A tryptophan, the bulkiest of side chains, sits on a loop at one edge of this site. Beside it lies a helix bearing histidines and acidic residues, then a long loop mixing greasy and charged groups. The target is an actinomycete protein containing a mycothiol-dependent maleylpyruvate isomerase metal-binding domain.

Target: MPVTADDLDAATASVARALGPVASRTWDDAPGTGTWDAWHTAEHLGDTLVSFAAQLVARPASRFVRFMAVADEDATADGVLEMAITGSGLLAAVLRTSGPDVRAFHPSGVADAEGFAGMGCVEVLVHGEDVARGLGVEVDPPPDVCARVLARMFPHVAREVRDVDPWDALRWATHRLELAGLPSQADWQWRTAP

Starting minibinder, 85 residues: KYTRKEHQEKARRLARRVAKRILKRYAEPLKEKYGFESVDDLEAFLFRKLYWKFRGYSDDELDAIDVDSEDDVDRLADEAERSLF

The two are predicted to dock like this:
Amino acid sequence: MPVTADDLDAATASVARALGPVASRTWDDAPGTGTWDAWHTAEHLGDTLVSFAAQLVARPASRFVRFMAVADEDATADGVLEMAITGSGLLAAVLRTSGPDVRAFHPSGVADAEGFAGMGCVEVLVHGEDVARGLGVEVDPPPDVCARVLARMFPHVAREVRDVDPWDALRWATHRLELAGLPSQADWQWRTAP
Amino acid sequence: KYTRKEHQEKARRLARRVAKRILKRYAEPLKEKYGFESVDDLEAFLFRKLYWKFRGYSDDELDAIDVDSEDDVDRLADEAERSLF
């Protein structure tokens, strides 16, 4: 079952549901991805999603479209959350108009629309999880979305976690969760090519 | 310590210097590895990746780096090579 724009919308809705109630807080004080704070994590998520949308529109073979999306200097947490949700909405809209023959550059490999949908879902869920953890809230994405994303983007490990809760499996595959009896995924990589 | 603008300006300067250092060392192998058609496209990619990395640093982390220090730039280029490529 392919990863779709509907899957991206559902993943994004789960993150928005978790983070919306805490968007009135200052996120500069909360941890995000790696050593970053939650505010910069959400800003980067928004930029990444807009960039993926741009790739599918421009379809460059060997580069990114040369721009970066950054939040206004004084944007608050609800502003960068809106930026991230908007980036996802732009990507979803472009996915819905992308045919099966579309190809666009990504450093992990030239990808089709499904590959960009999968990458978009991973970015939303993983960085959404990073921000949520820093703010003390939980993301609860639909299990079937997690399972489709895992199968498409992590086929090299999907068999090892076929009996694991799909959200736990996706977090393991992206080094956000350790699973007993399975090796740590500190050097994880997705697979973007069809 | 930094205003957001000052932080972002230092991150930009640092990203430019480190990207040029990585290019000086590895432009052709990296261009081939990632499928870039030109060194200019690779440079744009490296700058973008490093800028986001340094933009995410805390003020204390960024303040600990001297943009004009060859040793600091070399260390950051080594770290980026190992973690990004």

All structures and binding outcomes here come from a model, and none has been measured. Every swap is in the binder, and each trial is compared with the parent sequence, the best design so far.

## Trial 1: Smaller side chains

What happens with p.Arg4Lys in helix 1, plus p.Tyr51Val and p.Trp52Asn in helix 2?

Result: Predicted affinity decreases sharply. Lys4 loses arginine's salt bridge to target Asp28 and its packing on Trp39. Val51 still meets target Met68. Asn52 keeps a hydrogen bond to target Asp47 but gives up the indole's packing against Glu43, His44, Asp47 and Val70. Either loss could be costly.

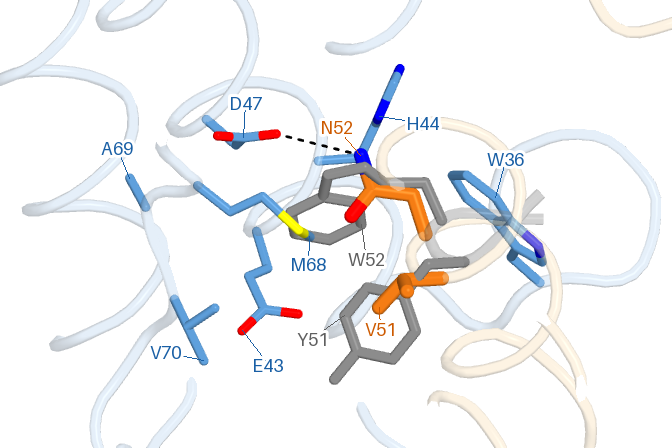
p.Trp52Asn and p.Tyr51Val near target His44, Asp47 and Met68, with old side chains gray, new ones orange and target residues blue. Each close-up shows one of several predicted models, with close polar atoms joined by dashes; only those that persist from model to model count as bonds in the text.

## Trial 2: Helices 2 and 3

How do p.Tyr51Ile, p.Gly56Met and p.Glu61Thr fare?

Result: This is a poorer predicted binder. Ile51 stays against target Met68, and Met56 adds packing on target Trp36, while Thr61 has no lasting contact. Binder Phe36 and Arg55 lose their packing on target Arg63 and Val70, respectively, which may outweigh the gain.

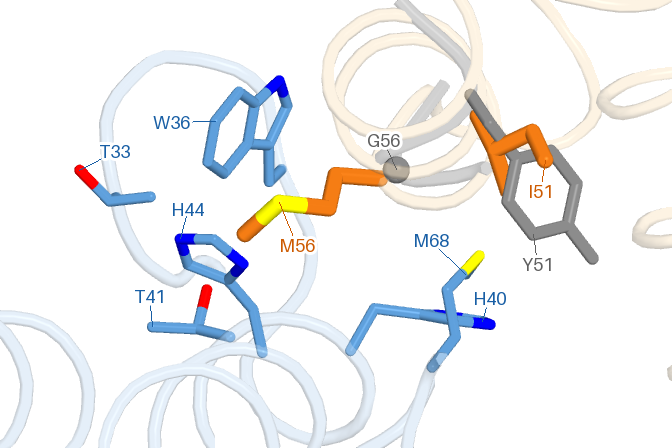
p.Gly56Met and p.Tyr51Ile near target Trp36, His40 and Met68.

## Trial 3: Positions 5 and 41

What do p.Lys5Ala and p.Asp41Tyr do?

Result: Predicted affinity is essentially unchanged, and the parent sequence stays. Ala5 only grazes target Glu73, where lysine packed. Tyr41 trades a salt bridge to target Arg66 for packing on it, and still meets Arg63. An aromatic face may compensate for the lost charge pair.

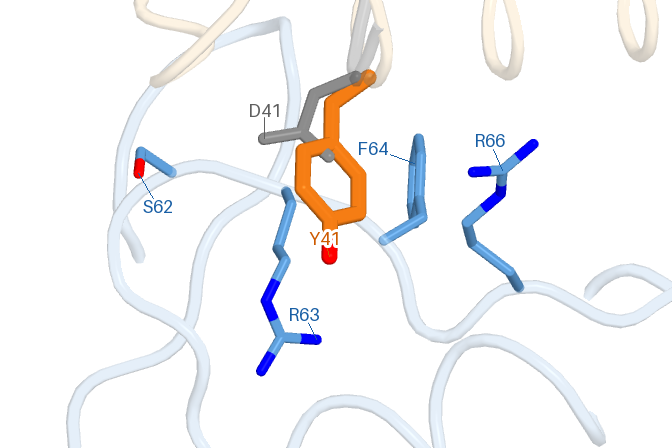
p.Asp41Tyr near target Arg63 and Arg66.

## Trial 4: Around the first loop

What follows from p.Tyr34Ile and p.Phe36Tyr?

Result: The pair is disfavored by the calculation. Ile34 loses tyrosine's contact with target Pro107, and Tyr36 leaves target Phe105 to lie against Ser62 and Arg63. Binder Phe45 also loses target Phe64. Thinner hydrophobic packing is a plausible cause.

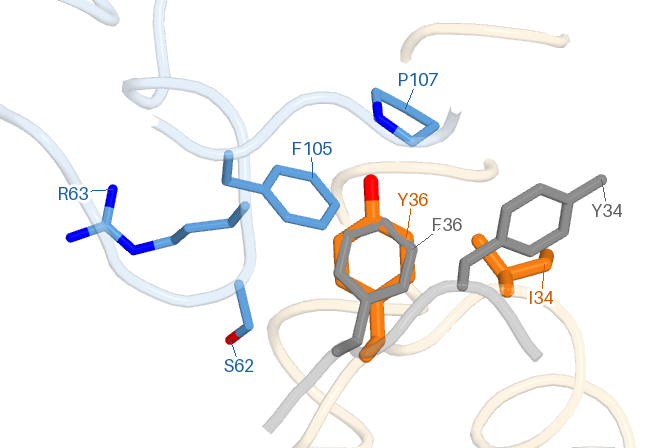
p.Phe36Tyr and p.Tyr34Ile near target Arg63, Phe105 and Pro107.

## Trial 5: Methionines

Where do p.Lys31Met, p.Arg55Met and p.Glu61Met take us?

Result: The design is a better predicted binder and becomes the parent sequence. Met55 gives up a salt bridge to target Glu43 and packing on Val70, and only skims His40 and Glu43. Met31 and Met61 hold no steady target contact. Binder Glu37 and Asp41 gain hydrogen bonds to target Ser62, but the contacts do not clearly explain the improvement.

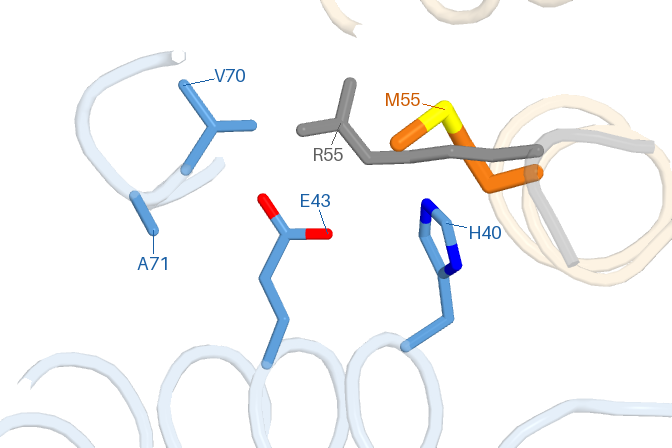
p.Arg55Met near target His40, Glu43 and Val70.

## Trial 6: Early in helix 1

What about p.His7Gln with p.Gln8Arg?

Result: Predicted affinity increases, and both swaps are carried forward. The old residues only brushed the target. Now Gln7 hydrogen-bonds to target His40, while Arg8 forms a salt bridge with Glu43, packs on Val70 and hydrogen-bonds to the Ala71 backbone. Arginine's long, charged side chain thus takes over the partners Arg55 once had, though the credit cannot be divided between the swaps.

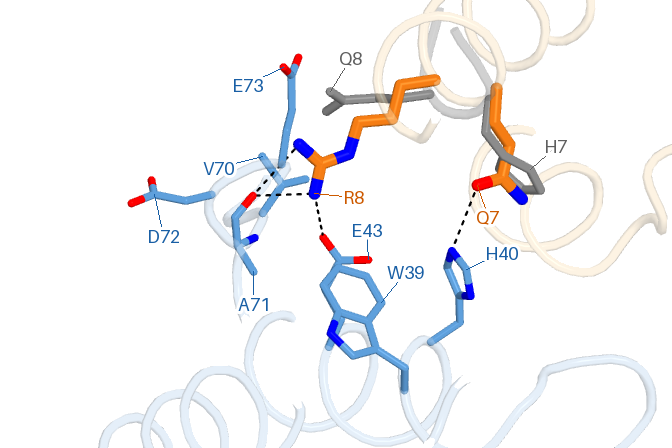
p.Gln8Arg and p.His7Gln near target His40, Glu43, Val70 and Ala71.

## Trial 7: Aromatics in helix 2

Do p.Phe47Tyr and p.Lys49Phe make a difference?

Result: The calculation rates the design about level with the parent sequence, which stays. Tyr47 rests against target Met68, which phenylalanine only grazed. Position 49 has no stable target contact with either side chain.

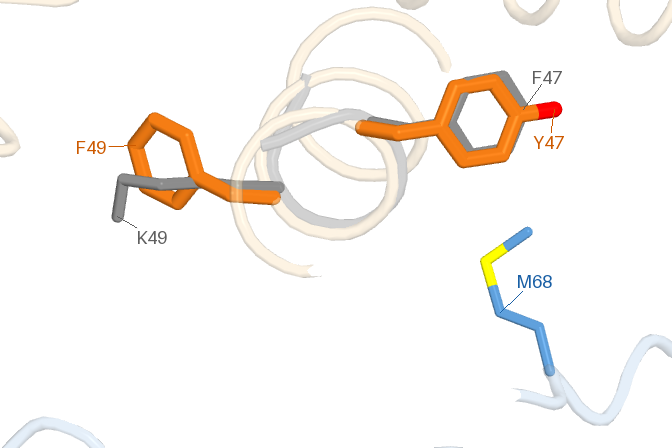
p.Phe47Tyr near target Met68.

## Trial 8: Positions 38, 47 and 61

What if p.Phe47Tyr comes with p.Ser38Ala and p.Met61Glu?

Result: This is expected to be a much weaker binder. Tyr47 again meets target Met68, Ala38 loses a faint contact with target Arg66, and Glu61 has no steady partner. Elsewhere, binder Tyr34 and Phe36 lose target Pro107 and Phe105, so the damage may be indirect.

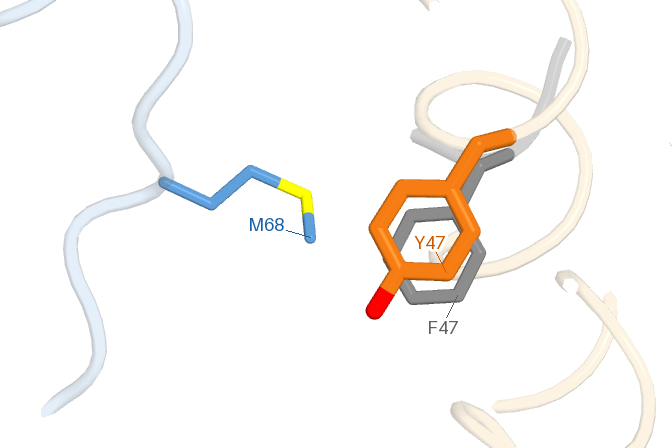
p.Phe47Tyr beside target Met68.

## Trial 9: Positions 23, 26, 38 and 47

And if p.Ser38Ala and p.Phe47Tyr come with p.Leu23Ala and p.Tyr26Glu?

Result: The design is superior by the score and becomes the parent sequence. Positions 23, 26 and 38 make no steady target contact, and Tyr47 only skims target Met68. Binder Arg8 adds packing on target Glu73, but the contacts explain little. Since the swaps at 38 and 47 are tolerated here, suspicion for trial 8 falls on restoring Glu61.

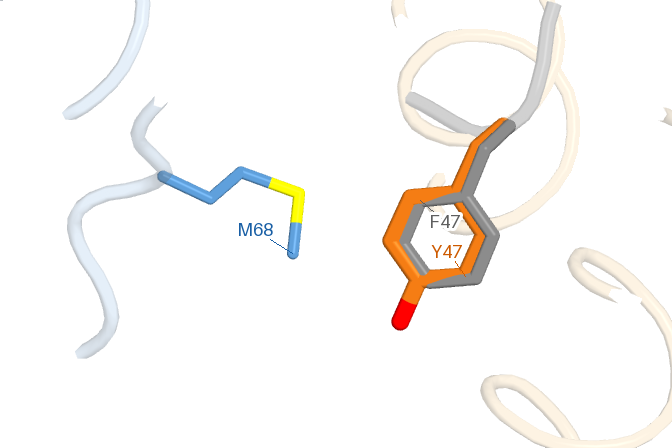
p.Phe47Tyr with target Met68.

## Trial 10: Polar replacements

How do p.Arg4Lys, p.Gln7His, p.Glu37Lys and p.Tyr51Asn compare?

Result: Predicted affinity decreases. This time Lys4 keeps the salt bridge to target Asp28, but loses the hydrogen bond to the Glu73 backbone. His7 drops the bond to target His40, and binder Gly56 loses its backbone bond to target Thr35. Lys37 and Asn51 still meet target Ser62 and Met68, so lost hydrogen bonds are the likelier explanation.

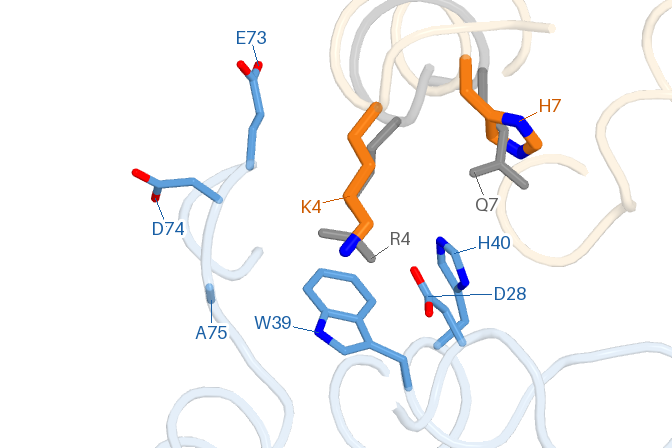
p.Arg4Lys and p.Gln7His near target Asp28, His40 and Glu73.

## Trial 11: Positions 4, 8 and 37

What comes of p.Arg4Phe, p.Arg8Trp and p.Glu37Arg?

Result: The set is strongly disfavored by the calculation. Phe4 retains only packing on target Glu73, and Trp8 finds no steady contact, so the salt bridges to target Asp28 and Glu43 vanish. Arg37 still lies against target Ser62. Uncharged rings seem unable to replace arginine beside these carboxylates.

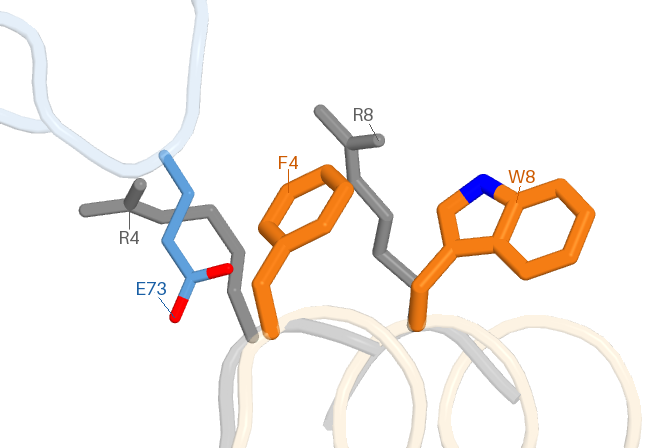
p.Arg4Phe and p.Arg8Trp near target Glu73, with the old binder laid onto the new pose.

## Trial 12: The start of helix 2

What do we get from p.Asp40Lys and p.Ala44Phe?

Result: The design is inferior by the score. Phe44 extends alanine's contact with target Arg66 to Phe64 and Phe67, but position 40 loses its backbone hydrogen bond to Arg66. Lysine may be repelled by that arginine, or the ring may crowd the loop.

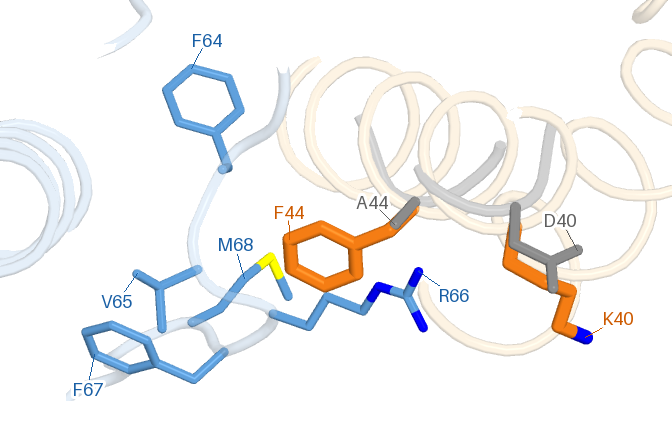
p.Ala44Phe and p.Asp40Lys near target Phe64, Arg66 and Phe67.

## Trial 13: Conservative swaps

Do p.Lys24Arg, p.Ala38Ser, p.Tyr47Phe and p.Leu50Met matter?

Result: Predicted affinity holds about steady, and the parent sequence is retained. Phe47 settles against target Met68, while the other swapped positions stay out of steady contact. Reversing the swaps at 38 and 47 costs little here, hinting that trial 9's gain came from position 23 or 26.

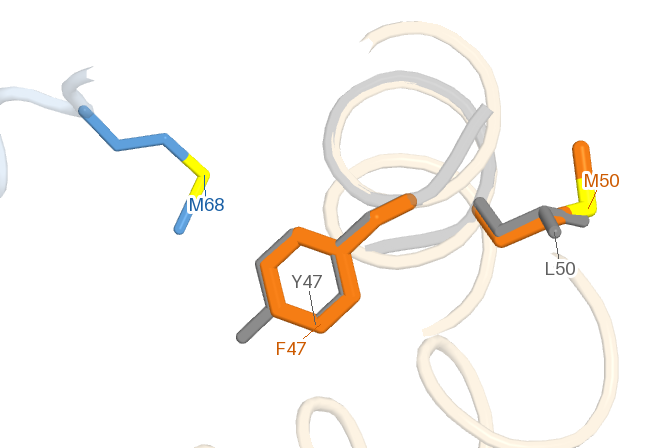
p.Tyr47Phe and p.Leu50Met, with target Met68.

## Trial 14: Along helix 2

What is the effect of p.Phe45Ile, p.Arg48Ser and p.Trp52His?

Result: This is a far poorer predicted binder. Ile45 keeps target Phe64 but loses Pro107. Ser48, much shorter than arginine, loses hydrogen bonds to target Ser51 and the Phe67 backbone, along with firm packing on Met68. His52 still bonds to target Asp47 and newly engages His40, but no longer packs on Glu43 or Asp47. The smaller side chains probably leave the site underfilled.

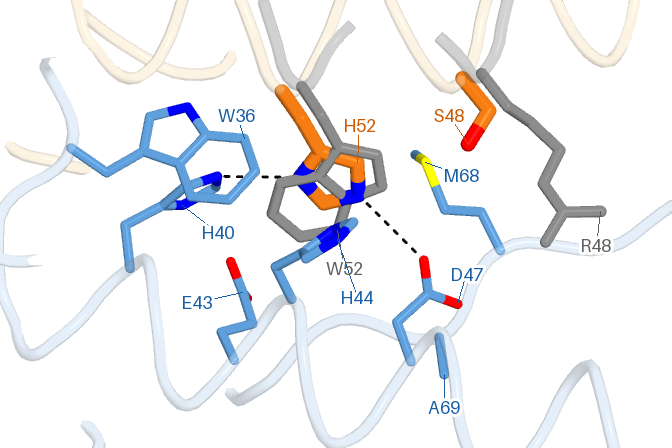
p.Trp52His and p.Arg48Ser near target His40, Asp47 and Met68.

## Trial 15: Positions 8 and 48

What happens with p.Arg8Glu and p.Arg48Ala?

Result: Predicted affinity decreases steeply. Neither new residue keeps a steady target contact, and the binder's pose shifts. Glu8 plausibly repels target Glu43, arginine's former partner, while Ala48 has no side-chain donor for target Ser51 or the Phe67 backbone.

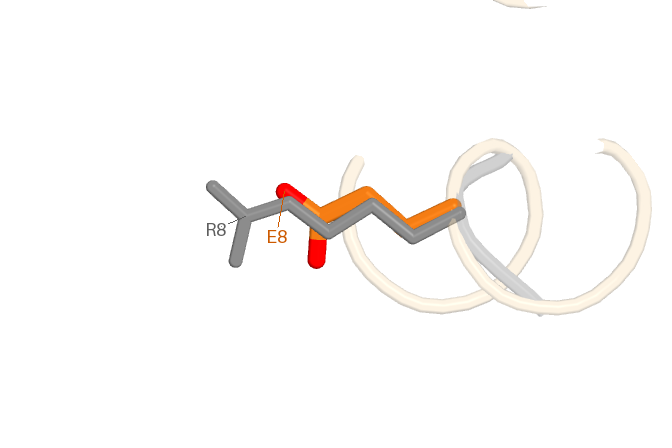
p.Arg8Glu, with the old binder laid onto the new pose and no target residue close enough to draw.

## What the target asks for

The best design is the one from trial 9, combining the swaps of trials 5, 6 and 9. It is expected to be a much stronger binder than the start, and its modelled interface is confident.

Final sequence: KYTRKEQREKARRLARRVAKRIAKREAEPLMEKYGFEAVDDLEAFLYRKLYWKFMGYSDDMLDAIDVDSEDDVDRLADEAERSLF

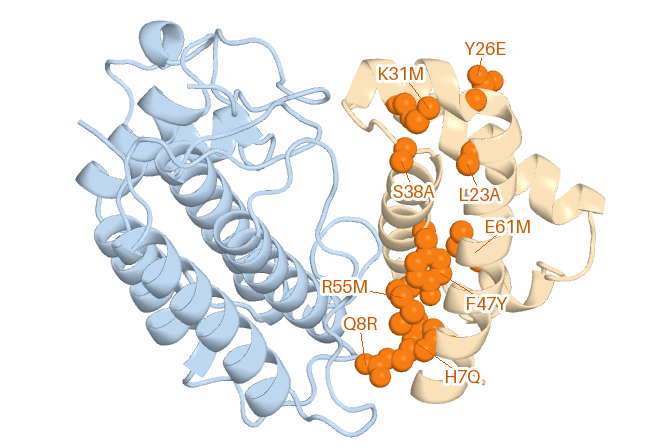
The final complex, with the target pale blue, the binder pale orange and side chains that differ from the start as orange spheres.

Because the swaps came in groups, advice on single positions is inference. The predictions favor arginines at binder positions 4 and 8, facing target Asp28 and Glu43, with Gln7 bonding to target His40. In helix 2, they favor Arg48 reaching target Ser51 and the Phe67 backbone, and a large Trp52 covering target Glu43, His44 and Asp47. Aromatic binder residues Tyr34, Phe36 and Phe45 suit the hydrophobic patch of target Phe64, Phe105 and Pro107. Binder position 47 accepts phenylalanine or tyrosine, and the methionines at 31, 55 and 61 are best kept together.

The predictions argue against shrinking binder positions 48 and 52, putting rings or acids in place of the interface arginines, and combining a positive charge at 40 with bulk at 44 beside target Arg66.